Student: The Neisseriaceae thioesterase domain-containing protein poses a mixed chemical problem: an exposed strand edge offers backbone hydrogen bonds, while charged side chains sit beside nonpolar patches. How can a 71-residue minibinder suit them all?

The target is: MTEPVNLVVYEALKNHYVHLPHCKILNLQFEHTIHRSPTLSVGWREDLMGNSSNQVIHGGVITTLVDVASATAVAAHLPEFETLATLDMRIDYLHAATPKQRIYATSDCYRLSGQVAFVHTTCYHDNQIDHPIALGMATFMRTPIPAHLKAYIHKELAL

The starting binder is: HDDRVRRIRITNTIRRLPGTDIYRVTVRATDDDGRVFTYTGDIDERALFLFSPLSPFLAYLIRNGFRFPFS

Backbone model:
Amino acid sequence: MTEPVNLVVYEALKNHYVHLPHCKILNLQFEHTIHRSPTLSVGWREDLMGNSSNQVIHGGVITTLVDVASATAVAAHLPEFETLATLDMRIDYLHAATPKQRIYATSDCYRLSGQVAFVHTTCYHDNQIDHPIALGMATFMRTPIPAHLKAYIHKELAL
Amino acid sequence: HDDRVRRIRITNTIRRLPGTDIYRVTVRATDDDGRVFTYTGDIDERALFLFSPLSPFLAYLIRNGFRFPFS
């Protein structure tokens, strides 16, 4: 009960998400998946500061990290390939990220219904998940892949 | 106040245009100050699958002045 529902689907979607252009620009990294909860991360960089005077990572970086980590968590629960689109995302920024430290995001898909998936995400430094700097709540629309697109999707995801 | 929680919310409405393979997406984003930003765009079903769930809309928000916390 600890592995992704369909490992082929999960690995393909996970790799697809972390190689999207915005993820490559931010150099988002996949760390690991434990019990269907993925952990992704982003490193500190001067060009990601929101204000050069305080060295704090721009909040949009955390938003992007939460979105991608959350989608990856949903992918761990999918029995077949599906399209995921964010319906609602709320992020509480509890503390400014500590300069020069890596930010981790661990996501848990806690409900998967017929058309909607529900995810919570915790952002933290190091291994301090109990001392979060941000909390995210997201819902995703699930759309089955139409039959006429299956060959196209298989090719795009290198299946 | 320096210790207050900052918050954002982003919601999407996604509707397929009847008789087409086009989806109309309306993005509504509310920043920490309560300002609301709205964007409406159309994408085809292939692009809907290939995009990360929110990524195109995040770039739009940044380019159009949406203020993320610590920006």

Tutor: Every structure and outcome here is predicted, with no measurements involved. The binder pairs its first strand with target residues L87 to Y93, while two helices, their connecting loop and the tail cover neighboring surfaces. Edited residues are always the binder's; their contacts are the target's.

Student: What about S52->H and L54->V in the connecting loop? S52 grazes L20; L54 rests on T86, and its backbone hydrogen-bonds to D67.

Tutor: This variant comes out ahead in the prediction and becomes the running best. H52 lightly touches a wider patch, including Y17, D67 and L84, while V54 sits against D67 and T86. The loop may fit more snugly, though neither edit is isolated.

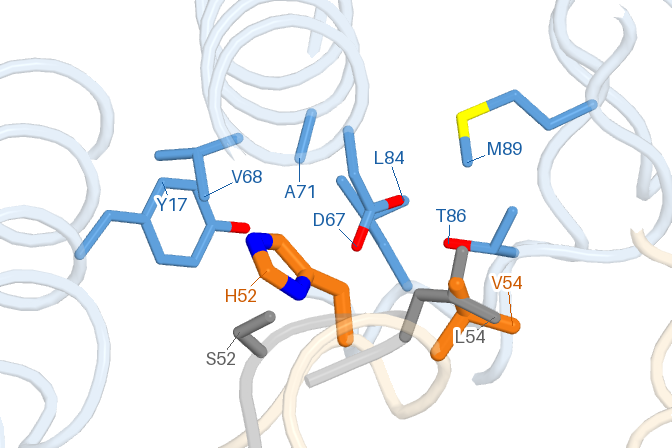
S52->H and L54->V near target Y17, D67, L84 and T86, with old side chains gray, new ones orange and target residues blue. Throughout, dashed lines are the polar contacts of just the one model drawn; the text counts only contacts that most of the models share.

Student: And R7->Y with I14->A, in the first strand? R7 forms a salt bridge with D92; I14 brushes A85.

Tutor: The prediction is level, so neither is kept. Y7 lies against R90 and D92, perhaps offsetting the lost bridge. A14 makes no lasting contact.

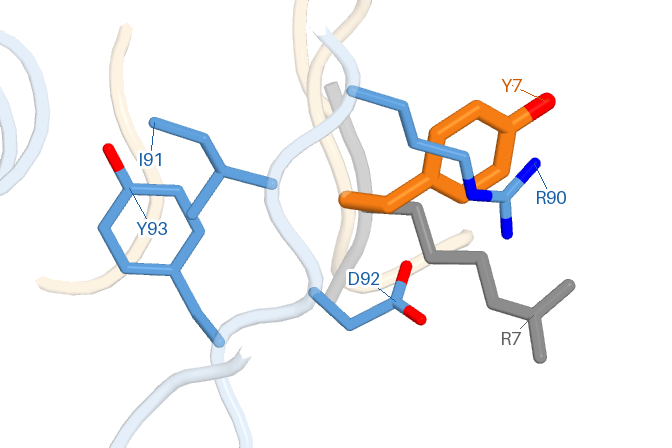
R7->Y near target R90 and D92.

Student: What of R6->K and A59->I? Strand residue R6 pairs its backbone with Y93; A59, in the second helix, has no steady target contact.

Tutor: They come out ahead, and both join the running best. K6 keeps the backbone bond and I59 stays off the target, so the contacts don't explain the gain.

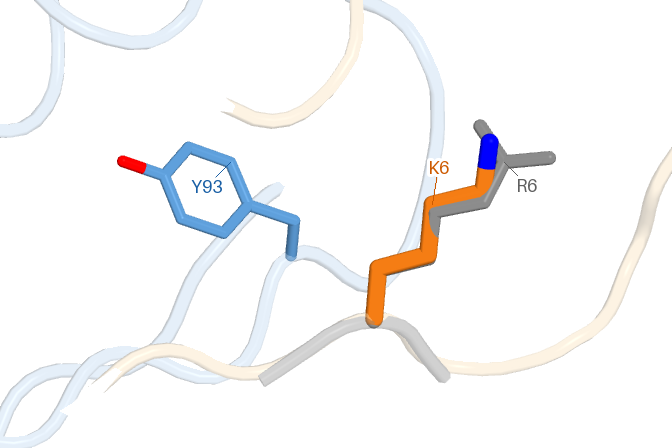
R6->K beside target Y93.

Student: How about F49->P and S71->N? In the first helix, F49 touches T83, T143, P146 and L149; S71, ending the tail, touches H58.

Tutor: That variant falls behind. P49 meets I145 and I153 instead. N71 hydrogen-bonds to G59's backbone, while binder P69 loses its own bond there. Either rearrangement could be costly.

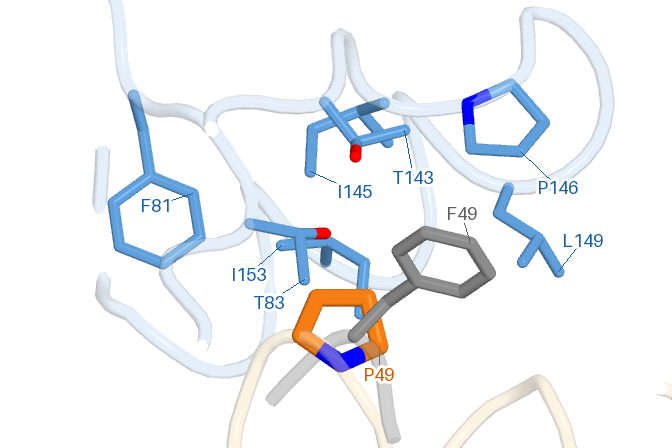
F49->P among target T83, I145, L149 and I153.

Student: And L58->G with I62->L, in the second helix? L58 leans on T63; I62 skims H58.

Tutor: The prediction puts them behind. L62 reaches L48 and H58, but G58 only grazes the target. Glycine removes nonpolar bulk and may loosen the helix.

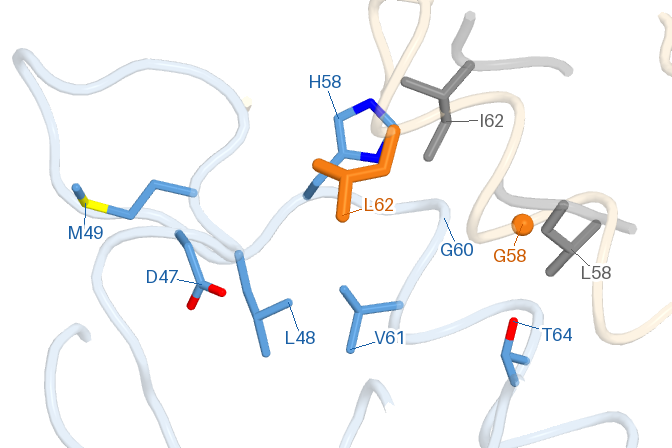
L58->G and I62->L near target L48, H58 and T64, with the old binder overlaid on the new pose.

Student: What about K6->Y and L61->A? K6 pairs with Y93's backbone; L61, in the second helix, lacks steady target contact.

Tutor: This pair comes out behind. Y6 keeps the bond and adds packing against Y93, while A61 stays off the target. Trimming leucine might weaken the binder's own core.

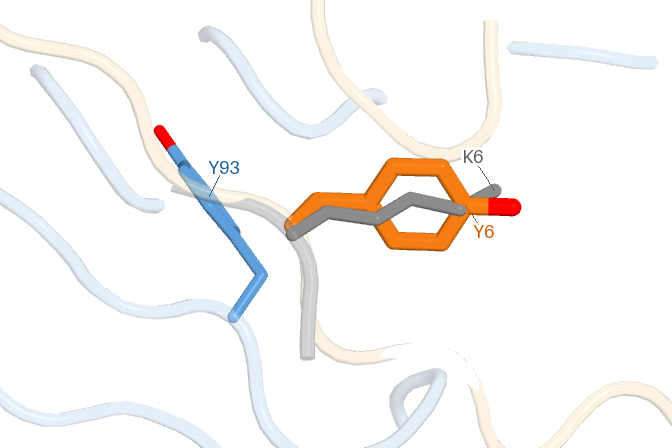
K6->Y beside target Y93.

Student: Suppose K6->Y comes with F70->Y? In the tail, F70 nestles among V56, Y93, H95 and A96.

Tutor: That ties with the running best, which stays. Y70 retains most of the ring's contacts and hydrogen-bonds to the H95 and A96 backbones. This points toward L61->A in the previous setback, unless Y70 offsets a cost of Y6.

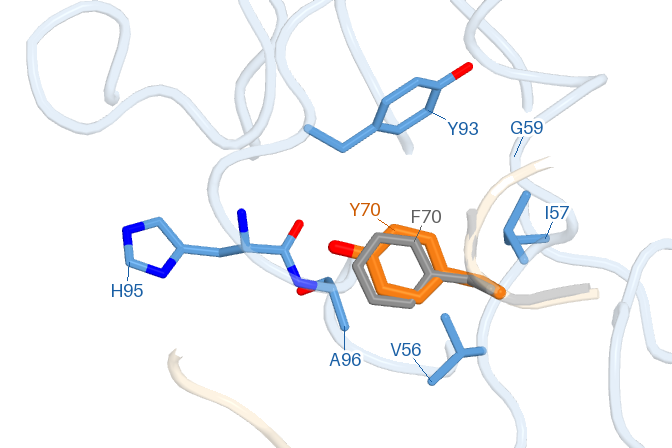
F70->Y among target V56, Y93, H95 and A96.

Student: And F70->Y with F68->L? Tail residue F68 covers H58, G59, G60 and T63.

Tutor: Level again, so neither is adopted. L68 touches just H58 and G60, while Y70 holds its patch and bonds to A96's backbone. A smaller nonpolar residue seems adequate at 68, at least alongside Y70.

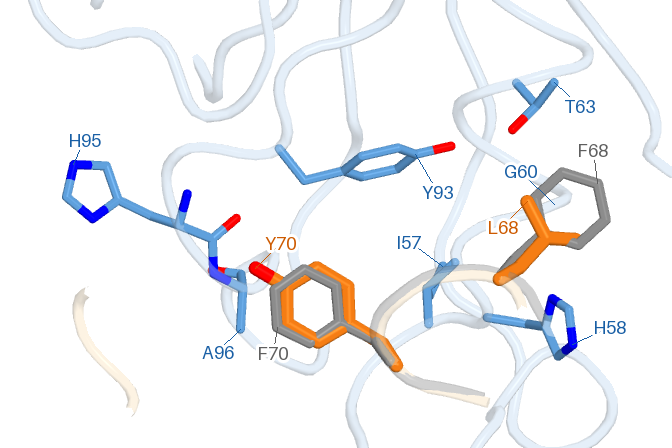
F68->L and F70->Y near target H58, G60, Y93 and A96.

Student: What about R4->K and L50->P? R4, in the opening loop, grazes Y93; L50, in the first helix, touches Y152, I153 and E156.

Tutor: The prediction is about even, and the running best stands. K4 has no steady contact. P50 meets H16 and I153 and gains a backbone bond with L84, possibly compensating for lost packing.

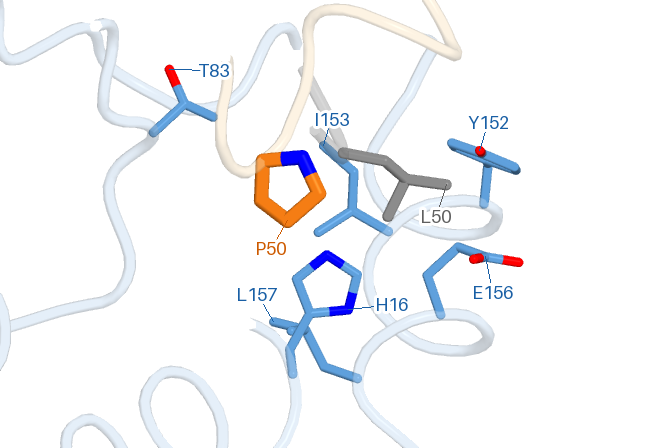
L50->P near target H16, Y152, I153 and E156.

Student: And R4->L with I8->E? Strand residue I8 pairs with I91's backbone and rests against Y93.

Tutor: This comes out far behind, and the binder shifts position. L4 brushes Y93 and L94. E8 hydrogen-bonds to T63 and Y93, but those bonds may not repay the cost of taking a charge out of water.

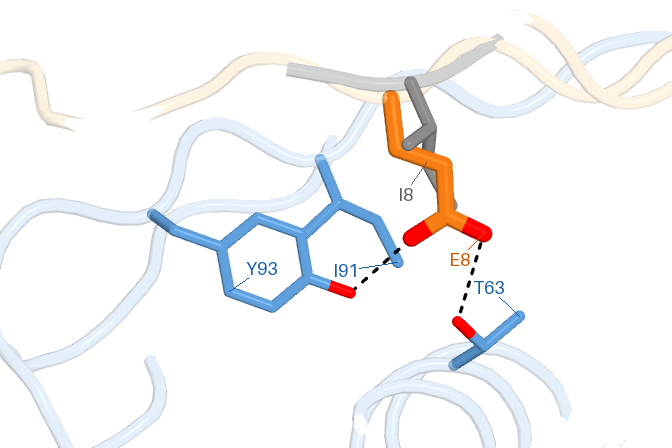
I8->E among target T63, I91 and Y93.

Student: How do R7->I and S71->K fare? The old residues bridge to D92 and touch H58, respectively.

Tutor: Far behind in the prediction, with the binder displaced. I7 takes over the backbone bond to Y93 from binder K6, suggesting the strand slips. The salt bridge goes, and K71 finds no steady partner.

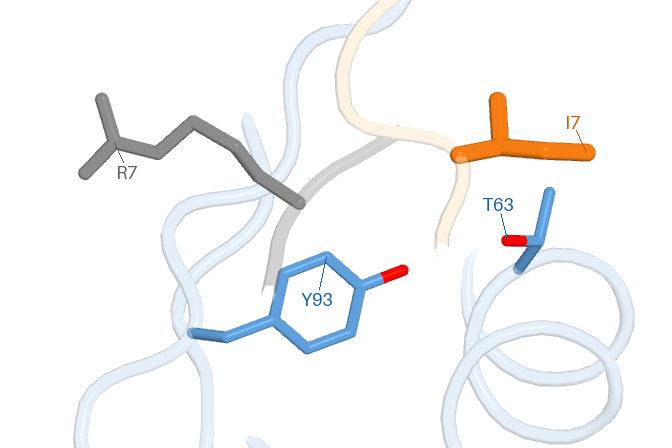
R7->I near target T63 and Y93, with the old binder overlaid on the new pose.

Student: What about R7->M and F70->L, at the D92 bridge and the patch around V56 and Y93?

Tutor: They land far behind. M7 touches R90 without bridging, L70 loses V56, and binder P69 loses its bond to G59. Strand and tail may be weakened together.

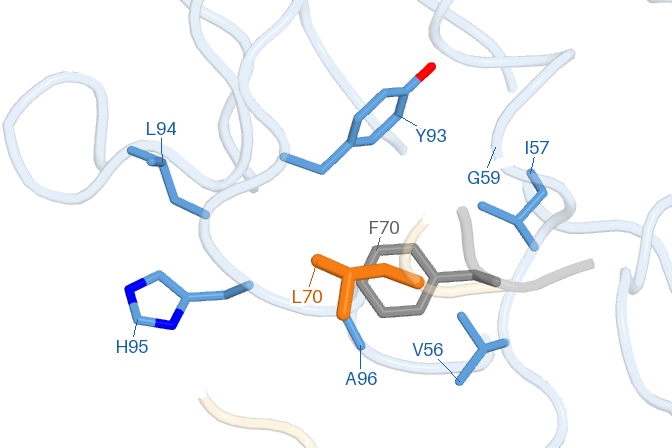
F70->L among target V56, Y93, H95 and A96.

Student: And R7->H with F49->T, at that bridge and the patch around T83 and L149?

Tutor: The variant draws level and isn't kept. H7 hydrogen-bonds to D92; T49 bonds through its backbone to T83 and touches L149, Y152 and I153. These contacts plausibly substitute for the old ones.

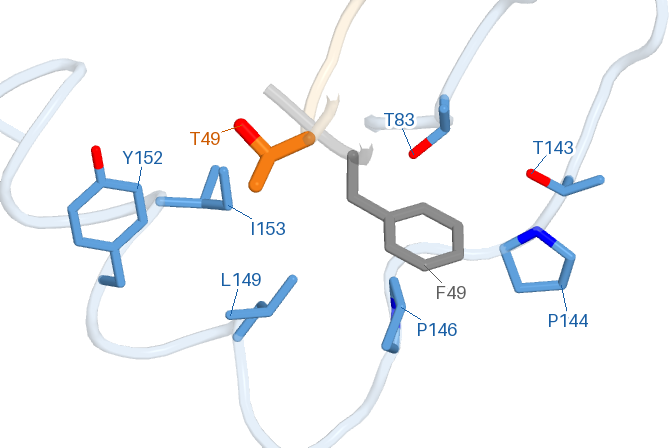
F49->T near target T83, L149, Y152 and I153.

Student: What of V5->F and R9->E? Loop residue V5 touches D92 and L94; strand residue R9 bridges to D88 and lies against R90.

Tutor: They come out behind. F5 keeps the same partners. E9 stays against R90 but loses the salt bridge, and repulsion from D88 may contribute.

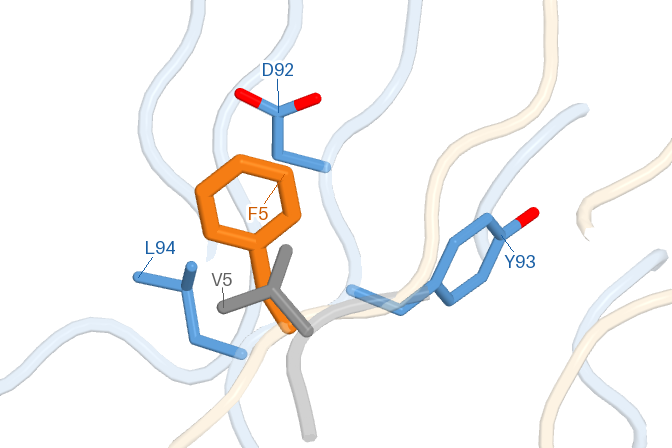
V5->F near target D92 and L94.

Student: How about L50->S and S55->L? L50 sits against Y152, I153 and E156; S55, in the second helix, hydrogen-bonds to H22 and D67.

Tutor: The prediction places this behind. S50 trades its packing for a backbone bond to H16, and L55 merely touches H22. Leucine lacks serine's hydroxyl, so lost polar bonds may matter alongside the lost packing.

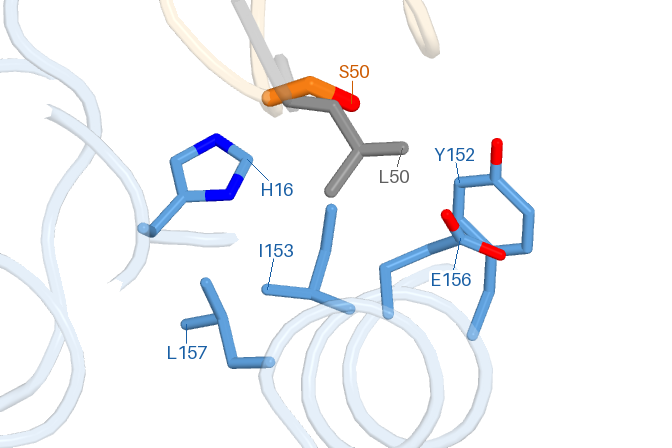
L50->S near target H16, Y152, I153 and E156.

Student: And K6->E with S71->R, where the old residues meet Y93's backbone and H58?

Tutor: That pair comes out far behind. E6 keeps the backbone bond, R71 only grazes G50, and binder V54 loses its bond to D67. Every variant replacing S71 trails, hinting that a small residue fits there, but each carries another edit.

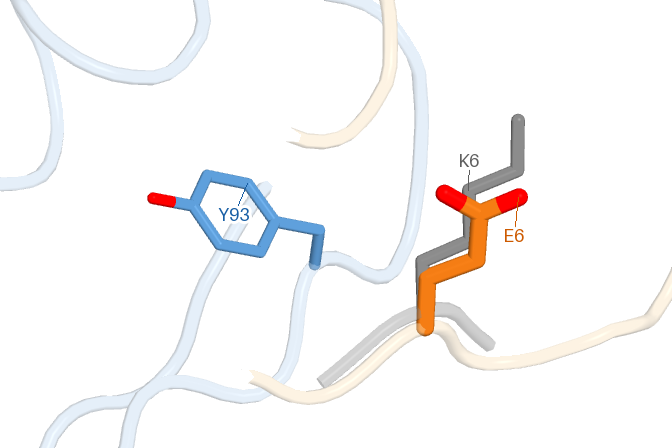
K6->E beside target Y93.

Student: What about E45->W and F68->W? In the first helix, E45 hydrogen-bonds to H148 and touches L149; F68 covers H58 through G60 and T63.

Tutor: They fall behind. W68 hydrogen-bonds to T63 and reaches Y93, but W45 loses H148, and binder F49 leaves T83, T143 and P146. Disturbing that helix may outweigh the tail's new contacts.

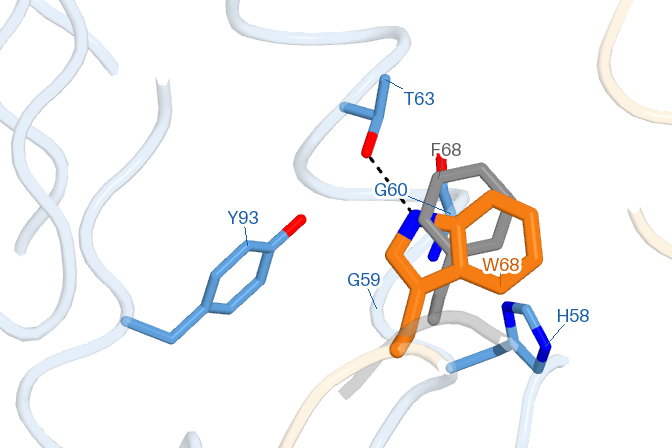
F68->W among target H58, G59, G60, T63 and Y93.

Student: Which design is best overall?

Tutor: The one carrying S52->H, L54->V, R6->K and A59->I. It comes out ahead of the start, with a confidently predicted interface.

Its sequence is: HDDRVKRIRITNTIRRLPGTDIYRVTVRATDDDGRVFTYTGDIDERALFLFHPVSPFLIYLIRNGFRFPFS

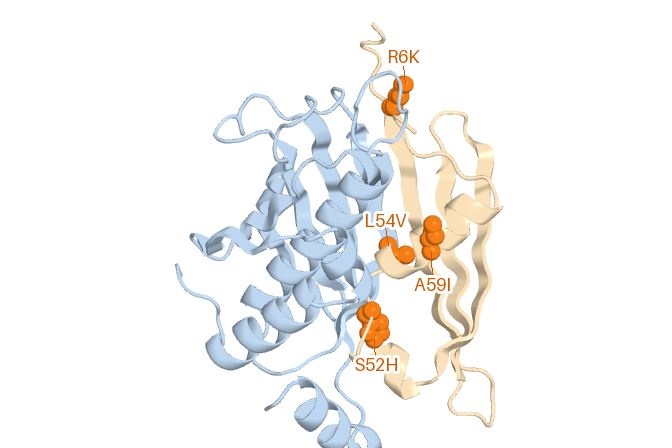
The final complex, with the target pale blue, the binder pale orange and side chains that differ from the start as orange spheres.

Student: So what does this target want from a binder?

Tutor: Because edits come in pairs, individual preferences are inferences. The predictions favor a strand from binder position 6 to 12 paired along the target's edge, with a nonpolar residue at 8 and arginine at 9 facing target D88. Position 7 should keep contact with target D92: arginine does, and histidine or tyrosine appears tolerable.

In the binder's middle, they favor glutamate at 45, histidine with valine at 52 and 54, a small hydrogen-bonding residue at 55, and leucines at 58 and 61. Positions 49 and 50 supply packing but allow some variation. The tail suits a nonpolar residue at 68, an aromatic ring at 70 and serine at 71.

They disfavor acids at binder positions 8 and 9, stripping side chains from the second helix, and long positive side chains at the tail's end.